The starting design is a nanobody set against a DUF6782 domain-containing protein from Actinomyces, or possibly one domain of it. Every structure and outcome here is predicted by computer, and none is measured.

Target: MIDPVDRRESALLAVAHSYGVTVHRADLLPGERGRFEASQSRILISRGLTVGQEVATLAHEVVHARRGDDGHQEAAVERFVDEEAARLIITAAAYRDAEQVEGPDLWGIARHLDVTPGLVLAWQRAARRLPAILAS

Starting nanobody: QVQLVEYGGGSVQAGGYLRLSCVASGSIFHFARYGWYRQAPGKERELVASISFLGRTKYADSVKGRFTISRDNAKNTVYLQMNSLKPEDTAVYYCAARDGLSLGKEYWGQGTQVTVSS

Structure prediction before any mutation:
Amino acid sequence: MIDPVDRRESALLAVAHSYGVTVHRADLLPGERGRFEASQSRILISRGLTVGQEVATLAHEVVHARRGDDGHQEAAVERFVDEEAARLIITAAAYRDAEQVEGPDLWGIARHLDVTPGLVLAWQRAARRLPAILAS
Amino acid sequence: QVQLVEYGGGSVQAGGYLRLSCVASGSIFHFARYGWYRQAPGKERELVASISFLGRTKYADSVKGRFTISRDNAKNTVYLQMNSLKPEDTAVYYCAARDGLSLGKEYWGQGTQVTVSS
């Protein structure tokens, strides 16, 4: 039986690899969970993250890699990156199932989906903006 | 295709140590969890330790504190450092990998014998 955590990790690593981007564990600055270094085509993921933090962080950095971002981005870009990262790892079906079980409890939903509250919020923002995509 | 070859098995006295290696050759499966499993005669195969690409580990309770799994992604090699060995650790040890890209397809080595004498 495939561990769902392993499946998500493998999927995100494969996407990074398709961009020619390697992924590494590293000791980063305090409070820094991850980093995409465009000049070296690599993603760094901090040590000591929870499973949910690791998945959310990896997805976030994979989106930066896809975009080719170099250095820190403005807040609006970072929000967009979070929304795209949320769509990589949270399906509408999984979200509905989590909300049915946990109710409107942000932390409960995040725990159920094994991600961060920030990523759940990003998913909610994305869902409100693009409901018509599902109709096309 | 992926092939897994185990090295480092052998016979030791109780209290001794061994280090097993698993070298992967063929196609790349860096994106999967590698594990060491063991099977003693008449017993079911059991997980001993596993490690993800990014280093998340799991251990059987019977080996925690005595065995350490690690991996070197540049060499496509997974290690099992086995310390404070006990006769009940006697088994055939198998390396295995689950490749998430292939919907969790499993690859197994042929095994290496570890025998711990009292």

Numbering runs sequentially along each chain, without an antibody scheme. The binder's R33, R56 and K58 form salt bridges with an acidic patch on the target: D3, D6, E9 and E54. Binder F31, F53 and L101 cover target L13, A14 and H17 on a helix, while binder L54 lies against target E9 and E54. Each step is compared with the baseline, the best design so far.

Q: Binder S52, in CDR2, only grazes target D6 and E9. What does S52N do?

A: Predicted binding is weaker, so serine stays. No reliable pose emerges, leaving the cause unclear.

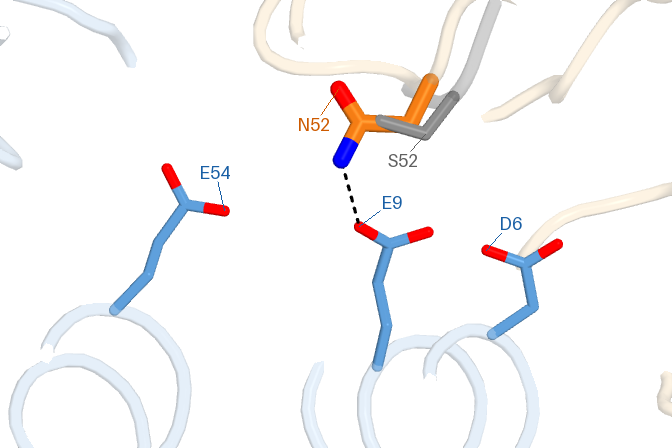
S52N near target D6, E9 and E54, with the old side chain gray, the new one orange and target residues blue. Here and below, any dashes link polar atoms that lie close in one sampled model; a bond that most other predictions lack is treated as absent in the text.

Q: In CDR1, A32 has no lasting contact and R33 pairs with target D6. What about A32H/R33D/S52N?

A: The score is about level, and the baseline stands. The binder shifts, losing its salt bridges from positions 33 and 58. New contacts may compensate: N52 meets target V5 and hydrogen-bonds to E9, and binder Y37 reaches target I2.

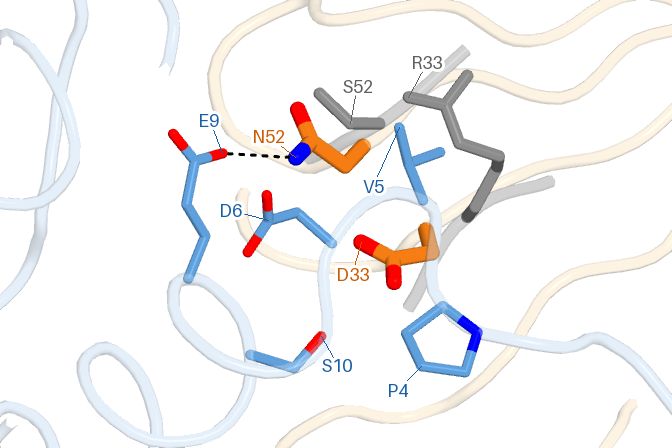
S52N and R33D near target P4, V5, D6, E9 and S10.

Q: CDR2's L54 touches target E9 and E54, and its backbone hydrogen-bonds to target R25. How does L54M fare?

A: It is far inferior by the score and is dropped. No dependable pose remains, suggesting that branched leucine fits here better than longer, flexible methionine.

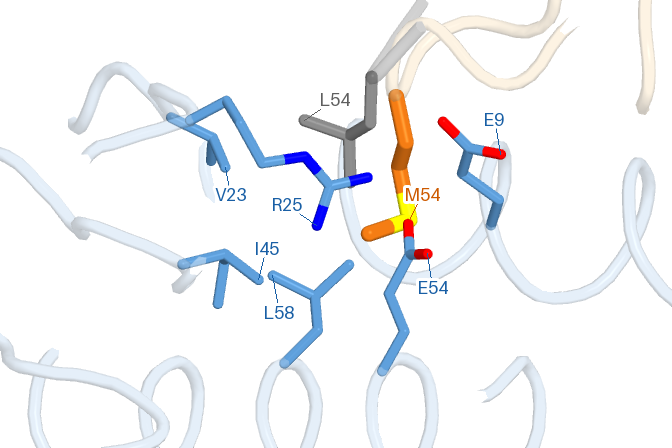
L54M laid onto the earlier pose, near target E9, R25 and E54.

Q: Binder F31 and F53 both lie against target L13, with F31 also contacting target S10 and H17. What follows from F31T/F53H?

A: The calculation strongly disfavors the pair, and it is discarded without a settled pose. Smaller, more polar side chains probably cover L13 poorly.

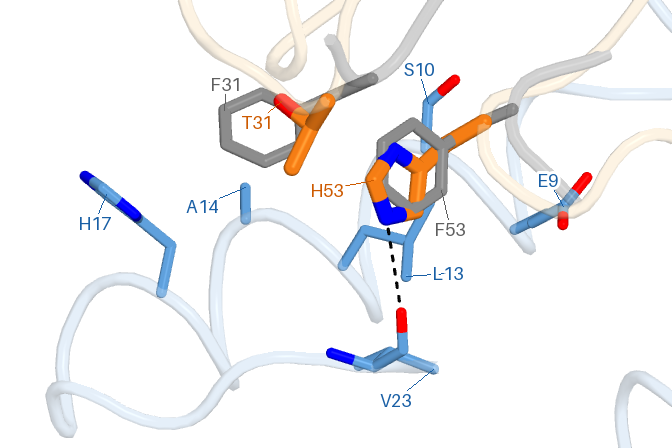
F31T/F53H near target S10, L13 and H17.

Q: Binder F53 rests on target L13, and CDR3's G100 brushes target S10. What does F53Y/G100V bring?

A: The modelled interaction gets stronger, making this the baseline. Y53 keeps the L13 contact, while V100 meets target I2 and D6. Valine plausibly adds packing that glycine cannot, though neither mutation is tested alone.

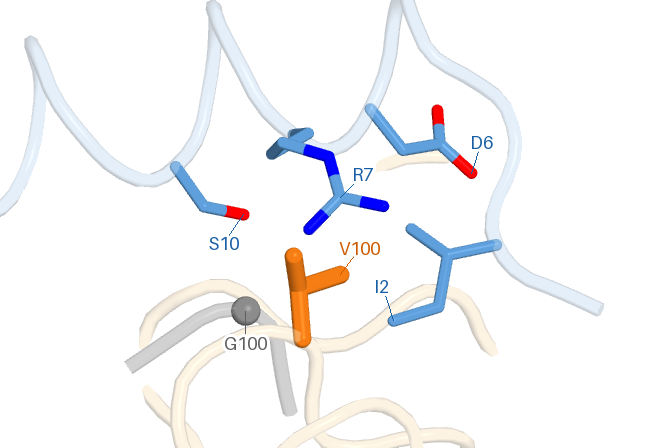
G100V near target I2, D6, R7 and S10.

Q: In CDR1, H30 skims target H17 and A32 has no steady partner. How does H30I/A32G compare?

A: It is superior by the score, and both mutations carry forward. I30 packs against H17 as binder F31 leaves target L13, A14 and H17. Binder Y53 now touches target V23 and hydrogen-bonds to its backbone, and binder R56 bonds to the backbone of target T50. A nonpolar contact and a flexible glycine may together reseat the loops.

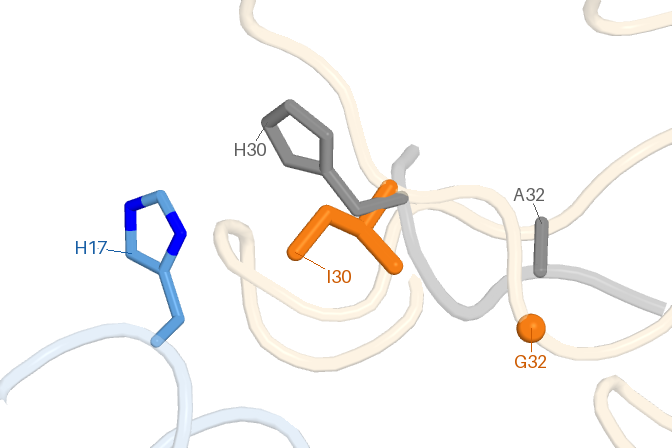
H30I/A32G with target H17.

Q: Binder S52 grazes target D6 and E9, L54 now contacts target R25, I45 and E54, and K58 pairs with target D3. What happens with S52R/L54H/K58R?

A: Predicted binding is much weaker, with no convincing placement, so the baseline holds. Crowding at 52 or polarity at 54 could be responsible.

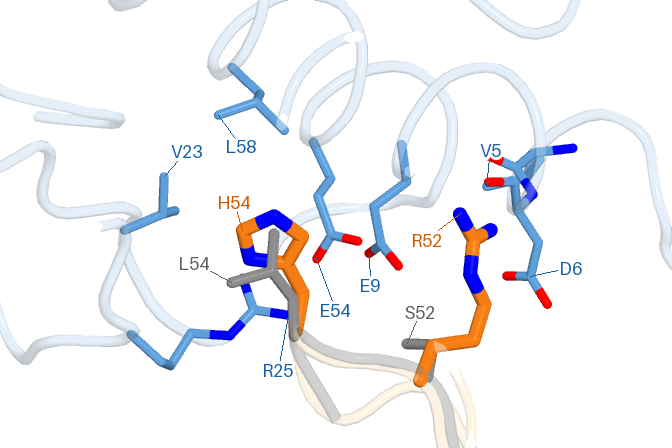
L54H and S52R laid onto the earlier pose, near target D6, E9, R25 and E54.

Q: Binder L54 sits against target I45 and E54, and CDR3's L101 against target A14 and H17. What about L54E/L101P?

A: The pair is predicted to be very damaging and is set aside. No firm pose forms. Glutamate may be repelled by target E9 and E54, and proline may constrain CDR3.

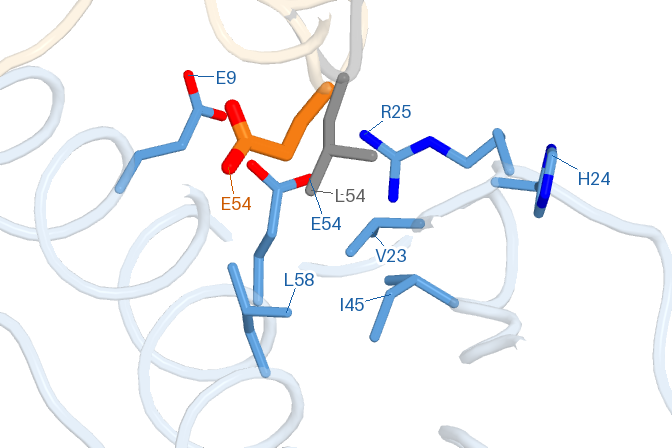
L54E laid onto the earlier pose, near target E9, R25, I45 and E54.

Q: Binder F31 now lacks a steady contact, and S52 still only brushes target D6 and E9. What does F31L/S52N do?

A: It is predicted to be tolerated, scoring about the same, and is not adopted. L31 finds no partner, while N52 hydrogen-bonds to target D6 and E9. Extra bonds need not bring a net gain.

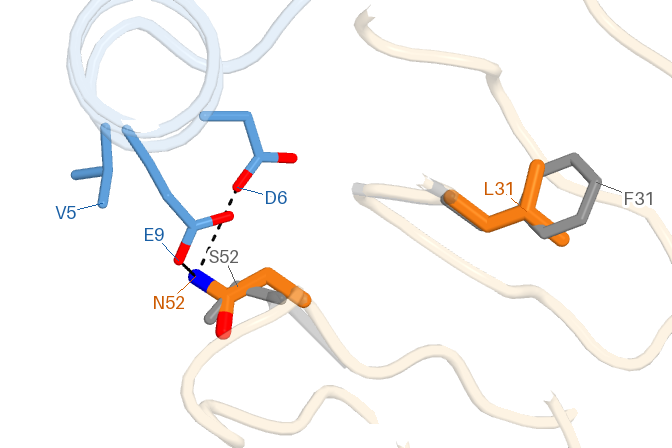
F31L/S52N with target V5, D6 and E9.

Q: And S52N alone, replacing that lightly touching serine in the present baseline?

A: The modelled interaction gets weaker, so it is not kept. N52 and the backbone of binder L54 both hydrogen-bond to target E9, which does not explain the decline.

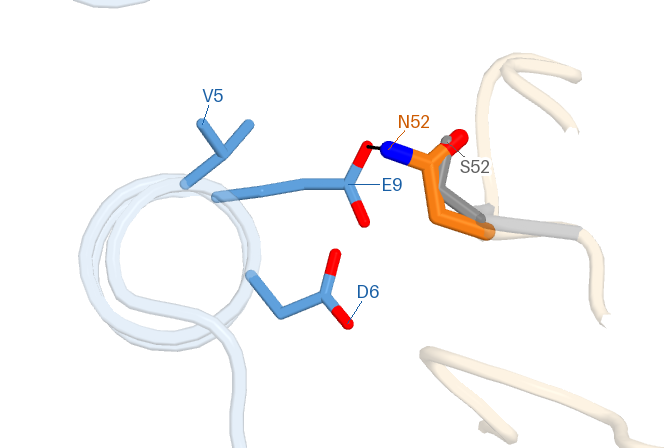
S52N near target V5, D6 and E9.

Q: Binder R56 contacts target L49, T50 and V51 and pairs with target E54. Binder L54 and L101 cover target I45 and A14, respectively, among other contacts. How does L54Y/R56T/L101V fare?

A: Far inferior by the score, it has no reliable pose and is dropped. Threonine cannot replace arginine's salt bridge, and tyrosine may be too bulky at 54.

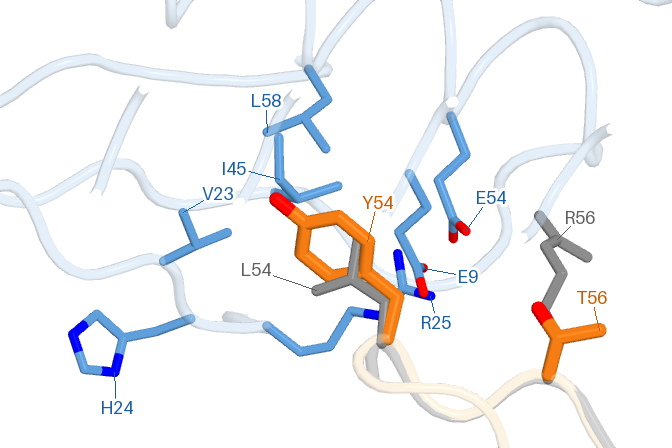
L54Y and R56T laid onto the earlier pose, near target R25, I45 and E54.

Q: Binder R33 pairs with target D6, Y53 holds target E9, L13 and V23, and L54 meets target R25, I45 and E54. What comes of R33W/Y53K/L54Q?

A: It is heavily disfavored by the calculation, which cannot place it securely, and the baseline stays. Losing a charge pair along with nonpolar packing is a likely cause.

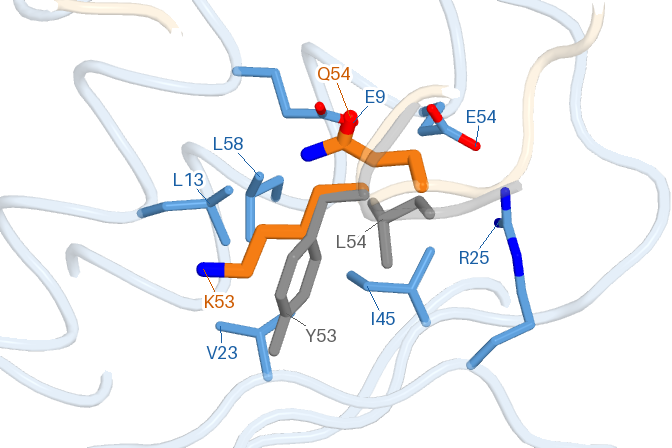
L54Q and Y53K laid onto the earlier pose, near target L13, V23 and I45.

Q: Binder Y53, L54 and L101 pack against target residues including L13, I45 and A14, respectively. What about Y53A/L54E/L101I?

A: Predicted binding is far weaker, no clear pose survives, and nothing is retained. Alanine removes the ring, and glutamate again probably clashes with nearby negative charge.

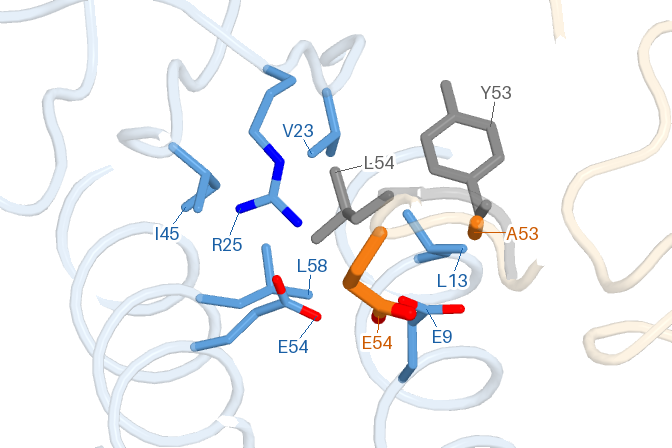
L54E and Y53A laid onto the earlier pose, near target E9, L13, V23 and E54.

Q: Binder Y53 spans target L13 and V23, while V100 now lies on target S10, L13 and A14. What does Y53L/V100K do?

A: The modelled interaction gets much weaker, without a trustworthy pose, and the baseline remains. Leucine lacks tyrosine's ring and hydroxyl, and lysine's charge may suit this largely nonpolar patch poorly.

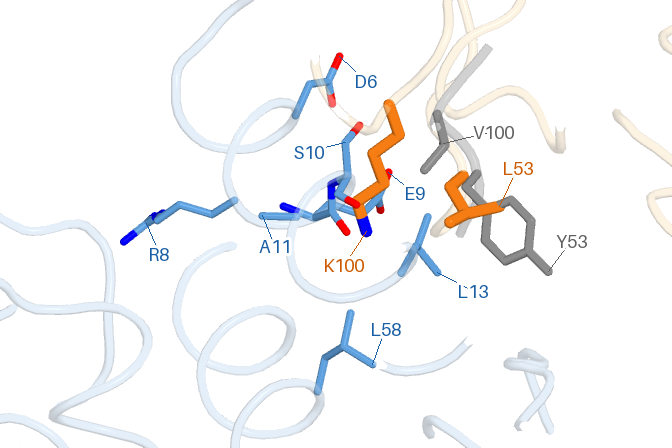
Y53L/V100K laid onto the earlier pose, near target E9, S10 and L13.

Q: CDR1's Y34 has no stable contact, binder S52 grazes target D6 and E9, and L101 covers target A14 and H17. How does Y34M/S52N/L101G compare?

A: It is favored by the calculation and becomes the baseline. N52 hydrogen-bonds to target D6 and E9, and the backbone of binder L54 also bonds to E9. Neither M34 nor G101 steadily touches the target. Since S52N alone is disfavored, these companions may help the loops accommodate it.

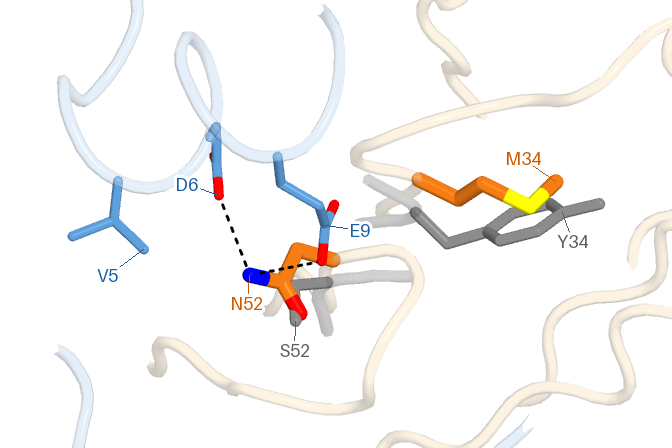
S52N and Y34M with target V5, D6 and E9.

Q: CDR3's G104 makes no lasting target contact. What follows from G104D?

A: The mutation is predicted to be advantageous and is kept. D104 has no steady partner either, but neighboring L103 now packs against target I2, R7 and S10. Replacing flexible glycine may favor a loop shape that presents this leucine.

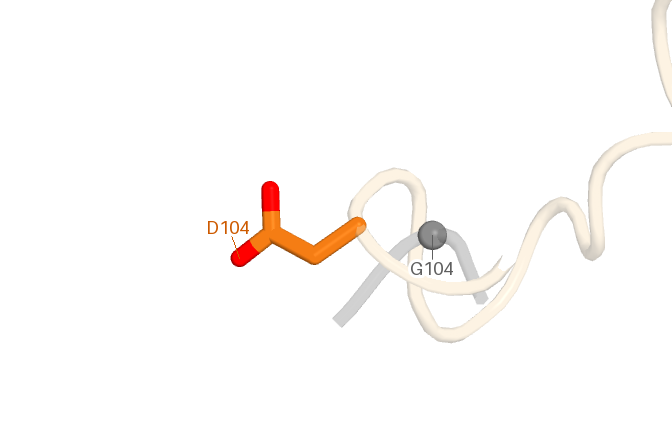
G104D, with no target residue close enough to draw.

Q: Binder N52 hydrogen-bonds to target D6 and E9, and L54 contacts target E9, R25 and E54. What happens with N52D/L54F?

A: It is far inferior by the score and is discarded, with no settled pose. Aspartate likely repels the target's acids, and phenylalanine may overfill leucine's space.

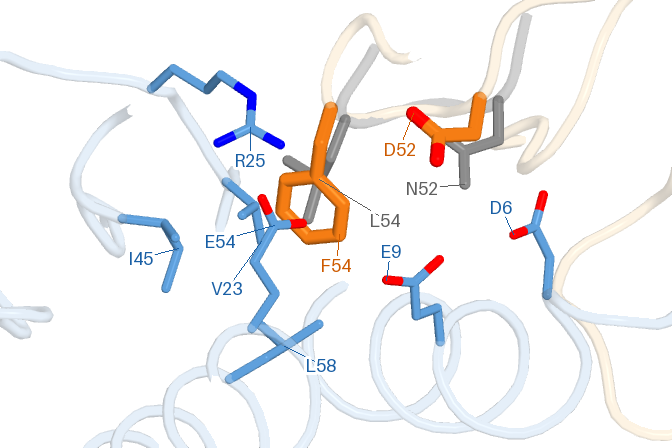
N52D/L54F laid onto the earlier pose, near target D6, E9, R25 and E54.

Q: Binder R33 pairs with target D6, N52 bonds to target D6 and E9, and CDR3's R98 touches target I2. What about R33G/N52L/R98Q?

A: Predicted binding is much weaker, so the baseline stands. The binder shifts, with L52 and Q98 meeting target V5 and F31 returning to the helix, while Y53 loses target V23. Removing the polar partners of D6 and E9 probably unseats it.

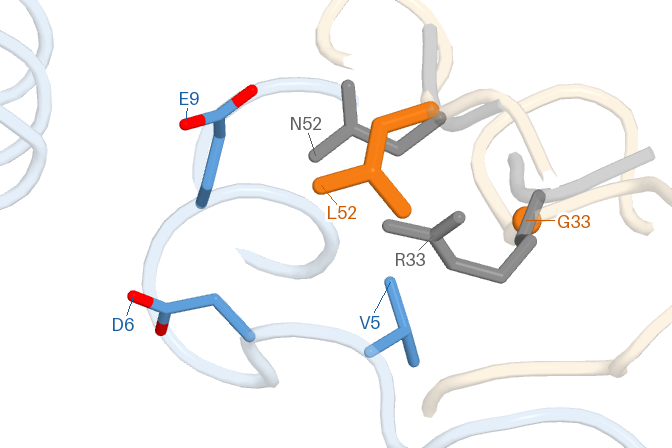
N52L and R33G near target V5, D6 and E9.

The best design overall comes from the G104D step and carries H30I/A32G/Y34M/S52N/F53Y/G100V/L101G/G104D. It is far superior to the start by the score, and its interface is predicted with confidence.

Final nanobody: QVQLVEYGGGSVQAGGYLRLSCVASGSIFIFGRMGWYRQAPGKERELVASINYLGRTKYADSVKGRFTISRDNAKNTVYLQMNSLKPEDTAVYYCAARDVGSLDKEYWGQGTQVTVSS

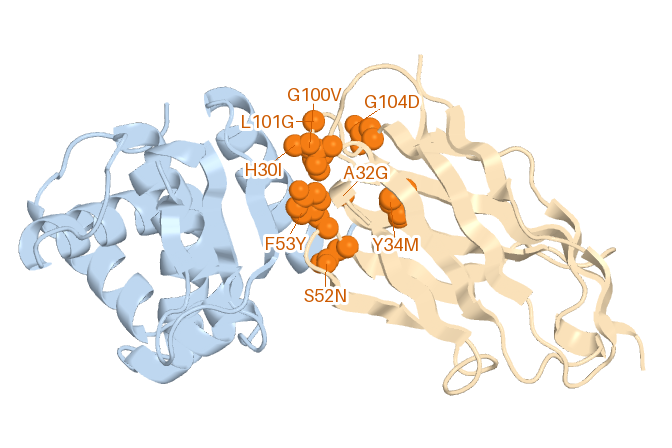
The final complex, with the target pale blue, the binder pale orange and side chains that differ from the start as orange spheres.

Against this target, the predictions favor positive side chains facing the acidic patch: binder R33 at target D6, R56 at target E54 and K58 at target D3. Neutral N52 can bond to target D6 and E9, but it features in a gain only alongside Y34M/L101G.

They also favor nonpolar packing, with binder I30 on target H17, V100 on target S10 and L13, and L103 on target I2, R7 and S10, apparently helped by binder D104. At binder position 53, tyrosine offers both a ring for target L13 and V23 and a hydroxyl for the V23 backbone.

Leucine is the preferred residue at binder position 54. Every variant replacing it scores far worse, although only methionine is tested alone. The predictions likewise argue against combinations that put acids at binder 52 or 54, remove the ring at 53, add charge at 100 or strip away the partners of the target's acidic patch.